# Minibinder variants against a PAR14-like RRM domain

The target is the PAR14-like first RRM domain-containing protein from Sinocyclocheilus anshuiensis.

Target sequence: MDEYYPIIVEGDWGPEHAKSVKNKLQIYFQSKKKSQGGDCVVQYNDGSRSATILFKTPDIQDSVLSKAEHIITTDNQKIKLKVYKPSDAEEQ

Starting binder: RRRRRRRRKRFLRAIKRLFKRYGVEQLIEIFGANNRDDVRFLYQLQNILDENDDVFDDFTDDELEDLEDIVLKRLRRMGSPAKIRRLLAAAAAQ

Here is the predicted structure of the unmutated complex.
Amino acid sequence: MDEYYPIIVEGDWGPEHAKSVKNKLQIYFQSKKKSQGGDCVVQYNDGSRSATILFKTPDIQDSVLSKAEHIITTDNQKIKLKVYKPSDAEEQ
Amino acid sequence: RRRRRRRRKRFLRAIKRLFKRYGVEQLIEIFGANNRDDVRFLYQLQNILDENDDVFDDFTDDELEDLEDIVLKRLRRMGSPAKIRRLLAAAAAQ
């Protein structure tokens, strides 16, 4: 049984970068060196400034959340990412 | 440097050629991807590689390094690493 351990990622990357951002998030969060992450699936809705990253283990999820700063680059612009568990976003 | 960037781009282009020549479903069998995670990885990699004609002009040096490391790490864990190496060498010679 495959279980996934989600994080929510928000960034100010703009809607015109949707396809590029999805790929950059995939590469970034799959990179243990850069993000402390690993194998993951990126769920991204076009036009959104948020995505859900699904990790294979809770240890990897916790490792990513423990890292102080997450940054990706698009259009030569560094975009700081806000990362958190879905449970922290259960308002409403 | 420019030399490392060119080498990484050549490697990733060779992989893109394999996807174009065989398709992802045949590559699943050729690479010996026998579990859901490895199959999903090959579909994810196909999507990343299909995005433009010059595969990686929009990627930074760090992103190319990350993608290369991800691909090599995963391919080494699949069921036919010697077959994969042979196919990549043939694709790189094109």
């Amino acid at each position: 049984m495959d279980e996934y351990y989600p994080i929510i990622v928000e960034g100010d990357w703009g809607p015109e970068h949707a396809k590029s951002v999805k790929n950059k998030l995939q590469i970034y969060f799959q990179s243990k060196k850069k993000s402390q992450g690993g194998d993951c699936v990126v769920q991204y809705n076009d036009g959104s400034r948020s995505a859900t990253i699904l990790f294979k283990t809770p240890d990897i999820q916790d490792s990513v959340l423990s890292k102080a700063e997450h940054i990706i680059t698009t259009d030569n612009q560094k975009i700081k990412l806000k990362v958190y568990k879905p449970s922290d976003a259960e308002e409403q | 440097r420019r030399r490392r960037r060119r080498r990484r781009k050549r490697f990733l282009r060779a992989i893109k050629r394999l996807f174009k020549r065989y398709g992802v479903e045949q590559l699943i069998e050729i690479f010996g991807a026998n579990n859901r995670d490895d199959v999903r990885f090959l579909y994810q990699l196909q999507n990343i590689l299909d995005e433009n004609d010059d595969v990686f002009d929009d990627f930074t040096d760090d992103e190319l390094e990350d993608l290369e490391d991800i691909v090599l790490k995963r391919l080494r864990r699949m069921g036919s690493p010697a077959k994969i190496r042979r196919l990549l060498a043939a694709a790189a010679a094109q």

All structures and binding changes here come from a computational model of the interface, not from measurement.

## Helix 3, the following loop and helix 4

The first binder variant is p.Ile48Leu/p.Asp58Asn. Ile48 packs against target Ile27, and Asp58 makes a backbone hydrogen bond to target Lys24. The pair is predicted to diminish binding. Leu48 touches target Asn23 and Ile27, and Asn58 keeps the bond, so the contacts offer no clear explanation.

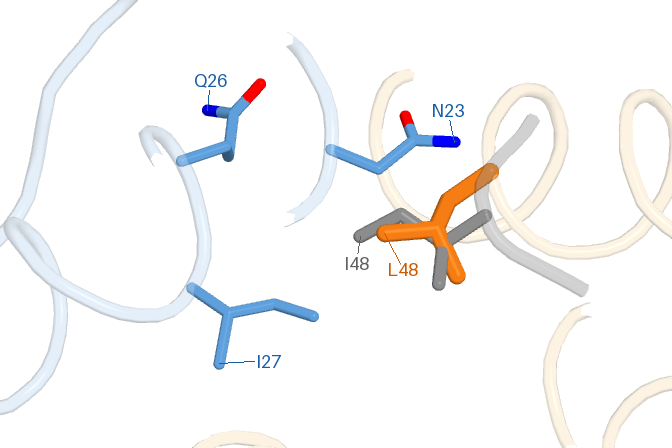
p.Ile48Leu beside target Asn23, Gln26 and Ile27, with the old side chain gray, the new one orange and target residues blue. These views use one predicted model apiece and draw its polar contacts as dashes; the description keeps to bonds found in a majority of the models.

In p.Asp62Gly/p.Glu63Pro/p.Ile70Val, Asp62 starts against target Lys34, Glu63 in a salt bridge with target Lys24, and Ile70 against target Ile27 and Gln30. The modelled interaction gets much weaker, with no reliable pose. Glycine and proline may destabilize helix 4, besides removing two acids that face lysines.

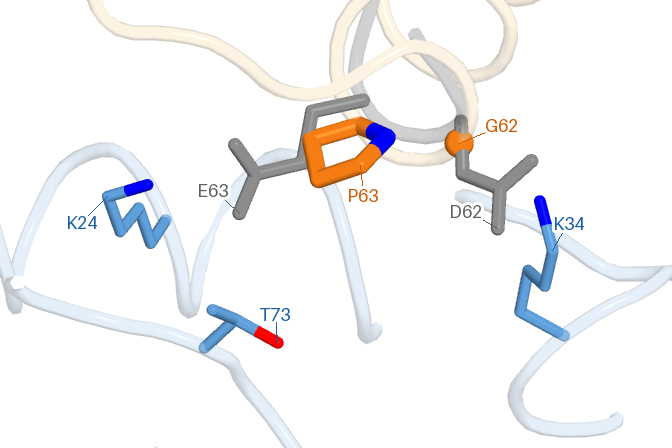
p.Glu63Pro/p.Asp62Gly overlaid on the parent's pose, near target Lys24, Lys34 and Thr73.

On its own, p.Glu63Ala replaces the side chain that lies against and pairs with target Lys24. It is computed to be strongly unfavorable, and the binder's placement becomes uncertain. Alanine suits helices, so the likely cause is the loss of a long polar side chain.

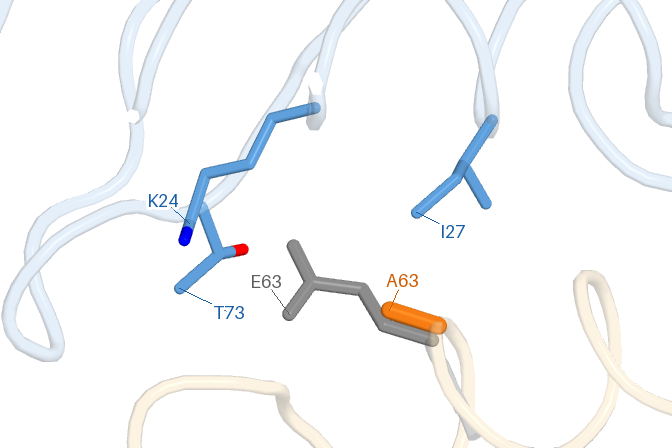
p.Glu63Ala with target Lys24, Ile27 and Thr73.

p.Arg36Lys/p.Gln44Asn/p.Ile48Asn alters helix 3, where Arg36 grazes target Asp2, Gln44 hydrogen-bonds to the backbone of target Cys40, and Ile48 meets target Ile27. This variant is predicted to bind far more weakly. Lys36 pairs with target Asp2 and Asn48 bonds to target Asn23, but the Cys40 and Ile27 contacts disappear, and helix 4 loses some packing. The new polar contacts apparently cannot compensate.

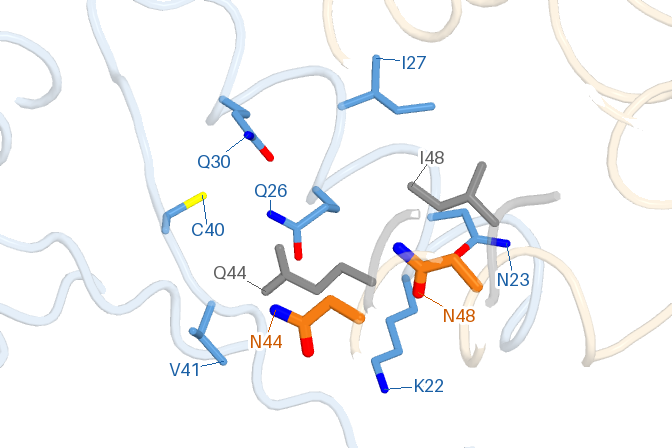
p.Ile48Asn/p.Gln44Asn near target Asn23, Ile27, Cys40 and Val41.

p.Glu63Gln takes the charge off the salt-bridge partner of target Lys24. The mutation is predicted to boost binding, and the variant becomes the parent. Gln63 still lies against that lysine and now hydrogen-bonds to the backbone of target Thr73. Unlike a carboxylate, its amide can donate a hydrogen bond, which may explain the gain.

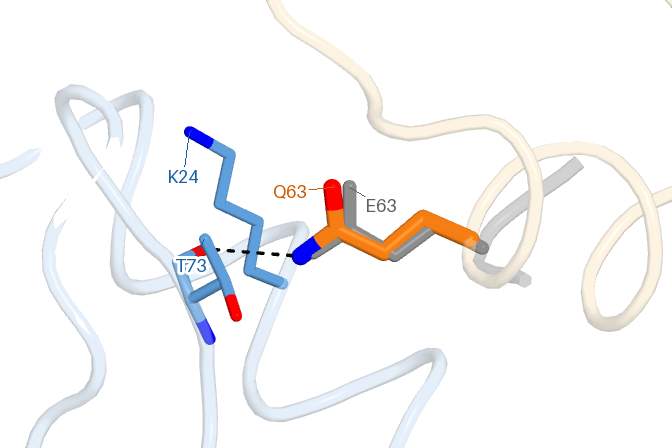
p.Glu63Gln with target Lys24 and Thr73.

## The end of helix 3 and neighboring positions

p.Asn47Asp/p.Glu51Ser changes Asn47, which has no lasting target contact, and Glu51, which hydrogen-bonds to target Asn23. The modelled interaction gets stronger, and both mutations are carried forward. Asp47 forms a salt bridge and a backbone hydrogen bond with target Lys19, which Ser51 only brushes. The charge pair is a plausible cause, though neither mutation is tested alone.

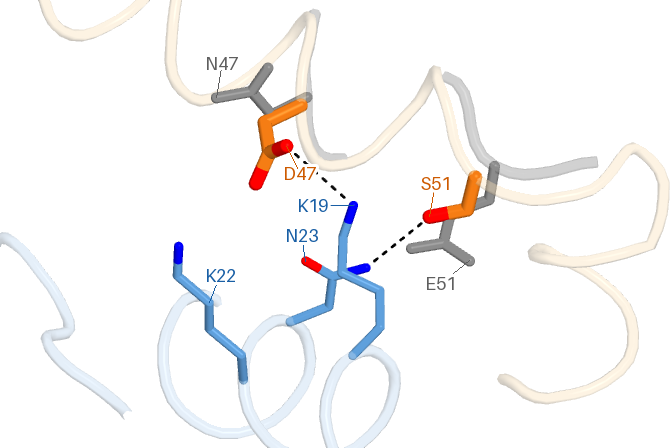
p.Asn47Asp/p.Glu51Ser with target Lys19, Lys22 and Asn23.

Of the residues replaced in p.Tyr22Arg/p.Phe41Trp/p.Asn52Val, only Phe41 reaches the target, lightly, at Gln30. Binding is predicted to weaken. The new side chains add no contacts, and binder Asp47 loses both links to target Lys19, suggesting an indirect effect.

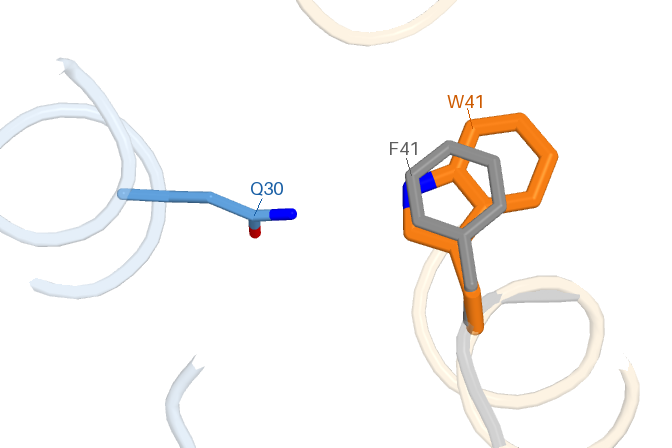
p.Phe41Trp beside target Gln30.

Next is p.Gln44Met/p.Thr60Ser/p.Gln63Arg. Gln44 and Gln63 bond to the target backbone at Cys40 and Thr73, respectively, and Thr60 rests on that same threonine. The combination is computed to be highly unfavorable and yields no dependable pose. Methionine cannot replace the amide's hydrogen bond, and arginine may be repelled by target Lys24.

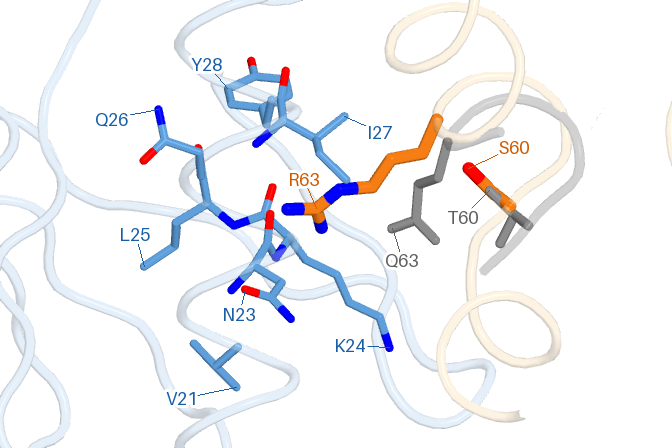
p.Gln63Arg/p.Thr60Ser superimposed on the parent's pose, near target Asn23, Lys24 and Ile27.

p.Asp54Ser changes a loop residue with no persistent target contact. Predicted binding is essentially unchanged, and the parent stays. Ser54 also remains clear of the target.

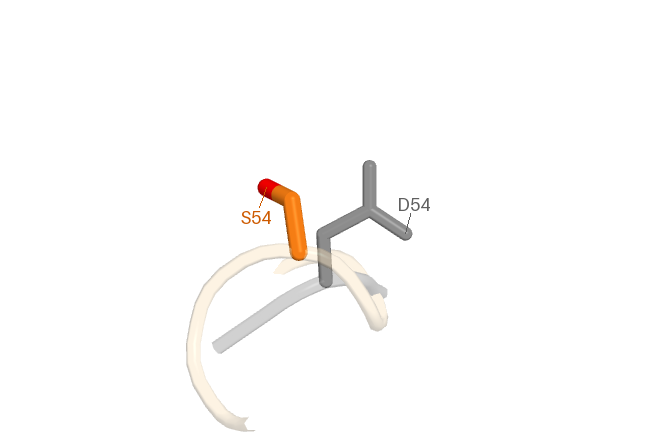
p.Asp54Ser, with no target residue near enough to draw.

## Contacts along helices 3 and 4

In p.Phe59Leu/p.Asp62Glu/p.Gln63Glu, the outgoing Phe59 covers target Lys24 and Ile27, Asp62 skims target Lys34, and Gln63 bonds to target Thr73. The variant is computed to be about neutral and is not kept. Leu59 retains only Ile27, Glu62 still skims Lys34, and Glu63 regains the Lys24 salt bridge. Binder Ile48 also reaches target Gln26, so gains and losses may cancel.

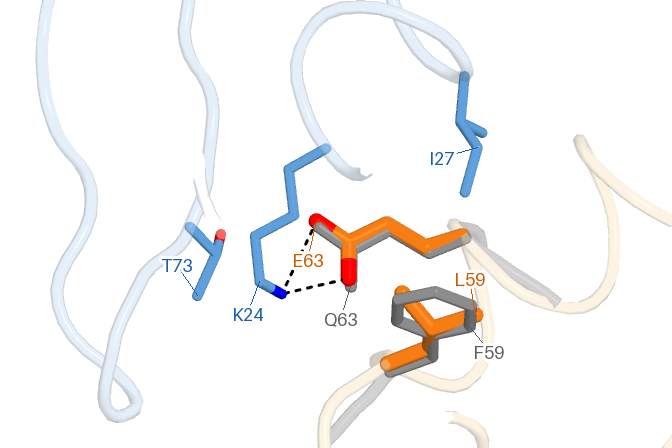
p.Gln63Glu/p.Phe59Leu with target Lys24, Ile27 and Thr73.

p.Arg36Lys/p.Asp37Gln/p.Asp47Asn replaces three residues that form salt bridges in the parent, with target Asp2, Lys56 and Lys19, respectively. It is predicted to bind more weakly. Gln37 still lies against target Lys56, while Lys36 and Asn47 only graze target Met1 and Asn23. Losing all three charge pairs probably accounts for this.

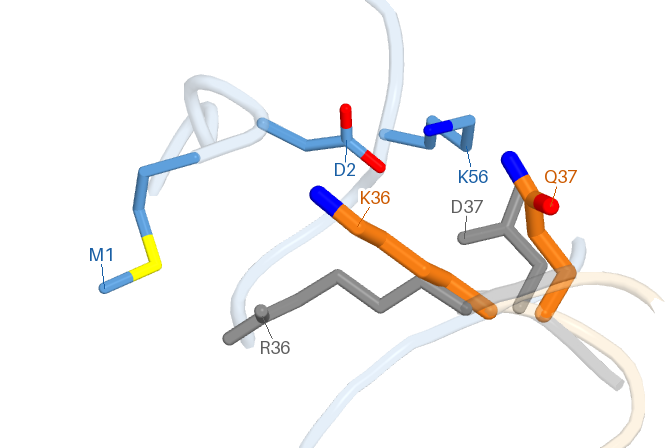
p.Asp37Gln/p.Arg36Lys with target Met1, Asp2 and Lys56.

Before p.Phe41Leu/p.Ile48Phe/p.Asp62Glu, Ile48 sits against target Asn23, while Phe41 and Asp62 lightly touch target Gln30 and Lys34. The modelled interaction becomes far weaker. Leu41 loses contact, although Phe48 reaches target Asn23, Gln26 and Ile27 and Glu62 pairs with target Lys34. Binder Asp47 switches from target Lys19 to Lys22, hinting that the rigid ring at 48 shifts the fit.

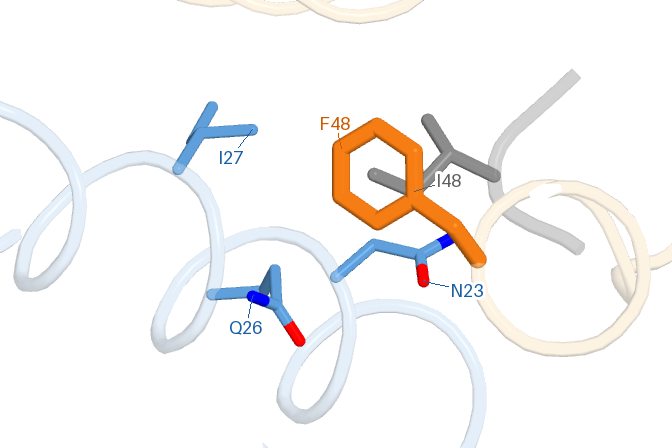
p.Ile48Phe against target Asn23, Gln26 and Ile27.

p.Glu68Phe replaces a helix 4 residue that makes no regular target contact. The model predicts little change in binding, and the parent is retained. Phe68 does not engage the target either, and packing on target Ser31 simply passes from binder Asp66 to Ile70.

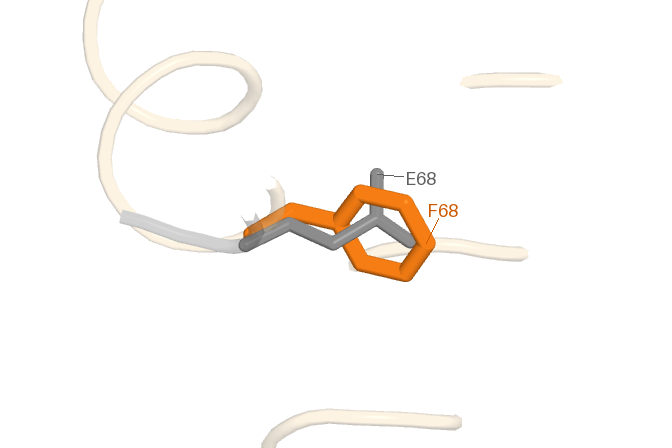
p.Glu68Phe, with no target residue within drawing range.

p.Gln44Tyr/p.Ser51Lys changes the hydrogen-bond partner of target Cys40 and a serine at the edge of target Lys19. The pair is predicted to diminish binding sharply. Tyr44 lies against target Gln26 instead, Lys51 makes no stable contact, and binder Asp47 lets go of Lys19. Both the missing hydrogen bond and a positive charge near that lysine could contribute.

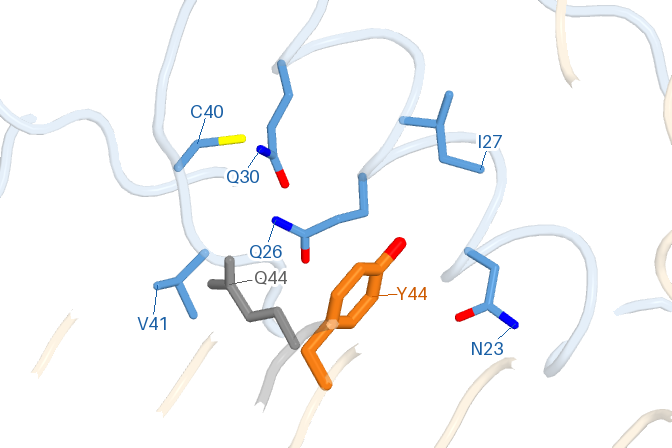
p.Gln44Tyr near target Gln26, Gln30, Cys40 and Val41.

## Position 48 and the surrounding charges

In p.Arg1Ser/p.Lys9Val/p.Ile48Met, only Ile48 starts with a steady contact, against target Asn23. This variant is predicted to bind more tightly and becomes the parent. Met48 spreads across target Asn23, Gln26 and Ile27, and binder Phe59 also reaches Asn23. Ser1 and Val9 stay off the interface, so flexible methionine is the likeliest contributor, though it is not isolated.

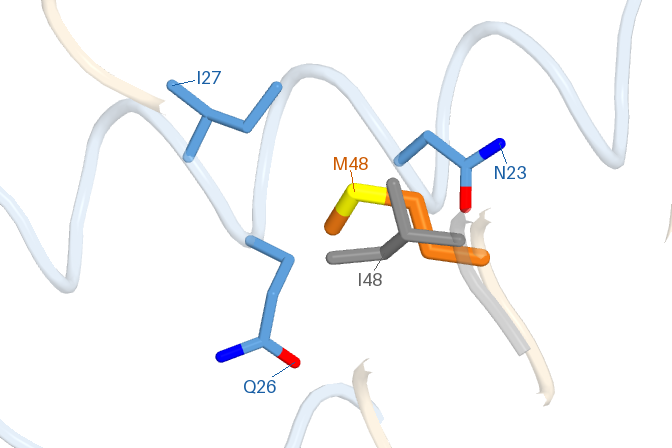
p.Ile48Met against target Asn23, Gln26 and Ile27.

p.Asp37Asn neutralizes a residue that pairs with target Lys56 but also lies near the like-charged target Asp39. The mutation is computed to be very unfavorable, leaving no well-defined pose. Since the shape hardly changes, the salt bridge seems to matter more than the repulsion.

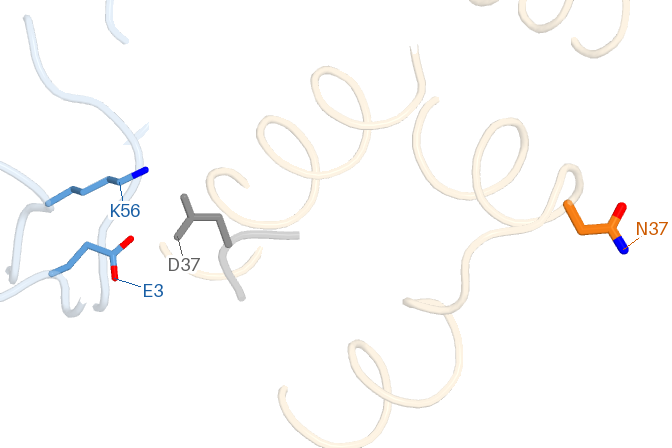
p.Asp37Asn placed on the parent's pose, near target Glu3 and Lys56.

p.Asp47Ser/p.Met48Ile/p.Gln63Glu alters Asp47, now backbone-bonded to target Lys19; Met48, spanning target Asn23, Gln26 and Ile27; and Gln63, contacting target Lys24 and Thr73. The modelled interaction gets weaker. Ser47 loses contact, Ile48 misses Gln26, and Glu63 trades the Thr73 bond for a Lys24 salt bridge. Binder Asp58 and Asp62 also lose their salt bridges with target Lys24 and Lys34, so the cost may be shared.

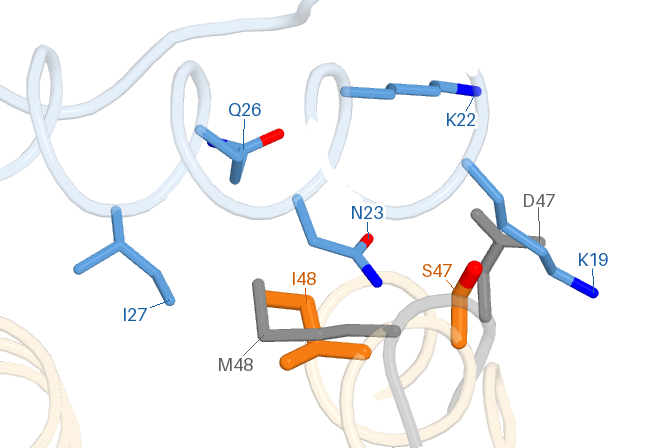
p.Met48Ile/p.Asp47Ser with target Lys19, Asn23, Gln26 and Ile27.

p.Met48Leu/p.Asp62His/p.Asp66Lys changes the methionine on target Asn23, Gln26 and Ile27, along with two aspartates paired with target Lys34. Predicted binding falls steeply, and the model cannot place the binder with confidence. Removing both acids and putting a lysine opposite Lys34 is a likely reason, though Leu48 may contribute.

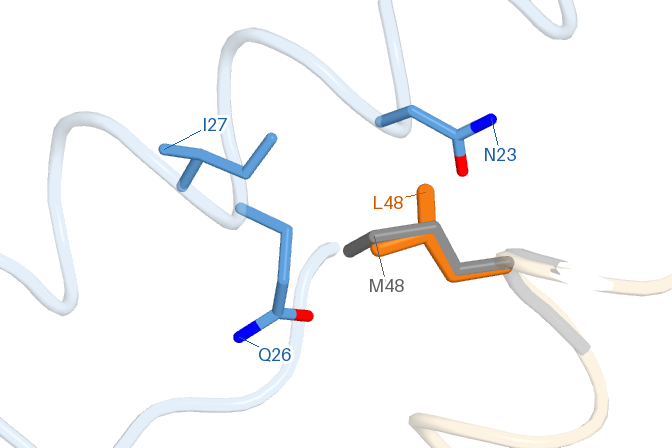
p.Met48Leu overlaid on the parent's pose, beside target Asn23, Gln26 and Ile27.

## The complete interface

The best design carries p.Arg1Ser/p.Lys9Val/p.Asn47Asp/p.Ile48Met/p.Glu51Ser/p.Glu63Gln. It is predicted to bind much more tightly than the starting binder, with a confidently modelled interface.

Final binder: SRRRRRRRVRFLRAIKRLFKRYGVEQLIEIFGANNRDDVRFLYQLQDMLDSNDDVFDDFTDDQLEDLEDIVLKRLRRMGSPAKIRRLLAAAAAQ

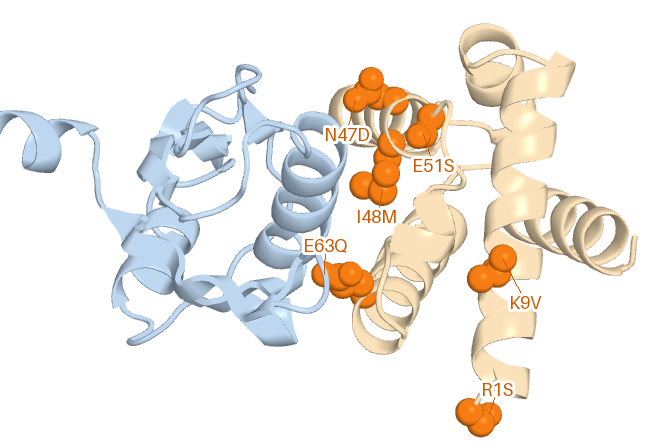
The final complex, with the target pale blue, the binder pale orange and side chains that differ from the start as orange spheres.

The predictions favor hydrophobic packing around target Ile27, supplied by binder Met48, Phe59, Leu67 and Ile70. Position 48 fares best as methionine, while variants containing leucine, asparagine or phenylalanine there all lose ground, always alongside other mutations.

Around this patch, they favor acids facing the target's lysines: binder Asp37 at Lys56, Asp47 near Lys19, Asp58 at Lys24, and Asp62 and Asp66 at Lys34. The evidence is clearest for Asp37. Binder Arg74 provides the opposite pairing with target Asp39, and glutamines at binder positions 44 and 63 reach the target backbone at Cys40 and Thr73.

The predictions argue against neutralizing Asp37, shortening position 63 to alanine and, less directly, replacing Gln44 or placing positive charges opposite the target's lysines. Binder positions 54 and 68 tolerate the substitutions tried, with no predicted gain.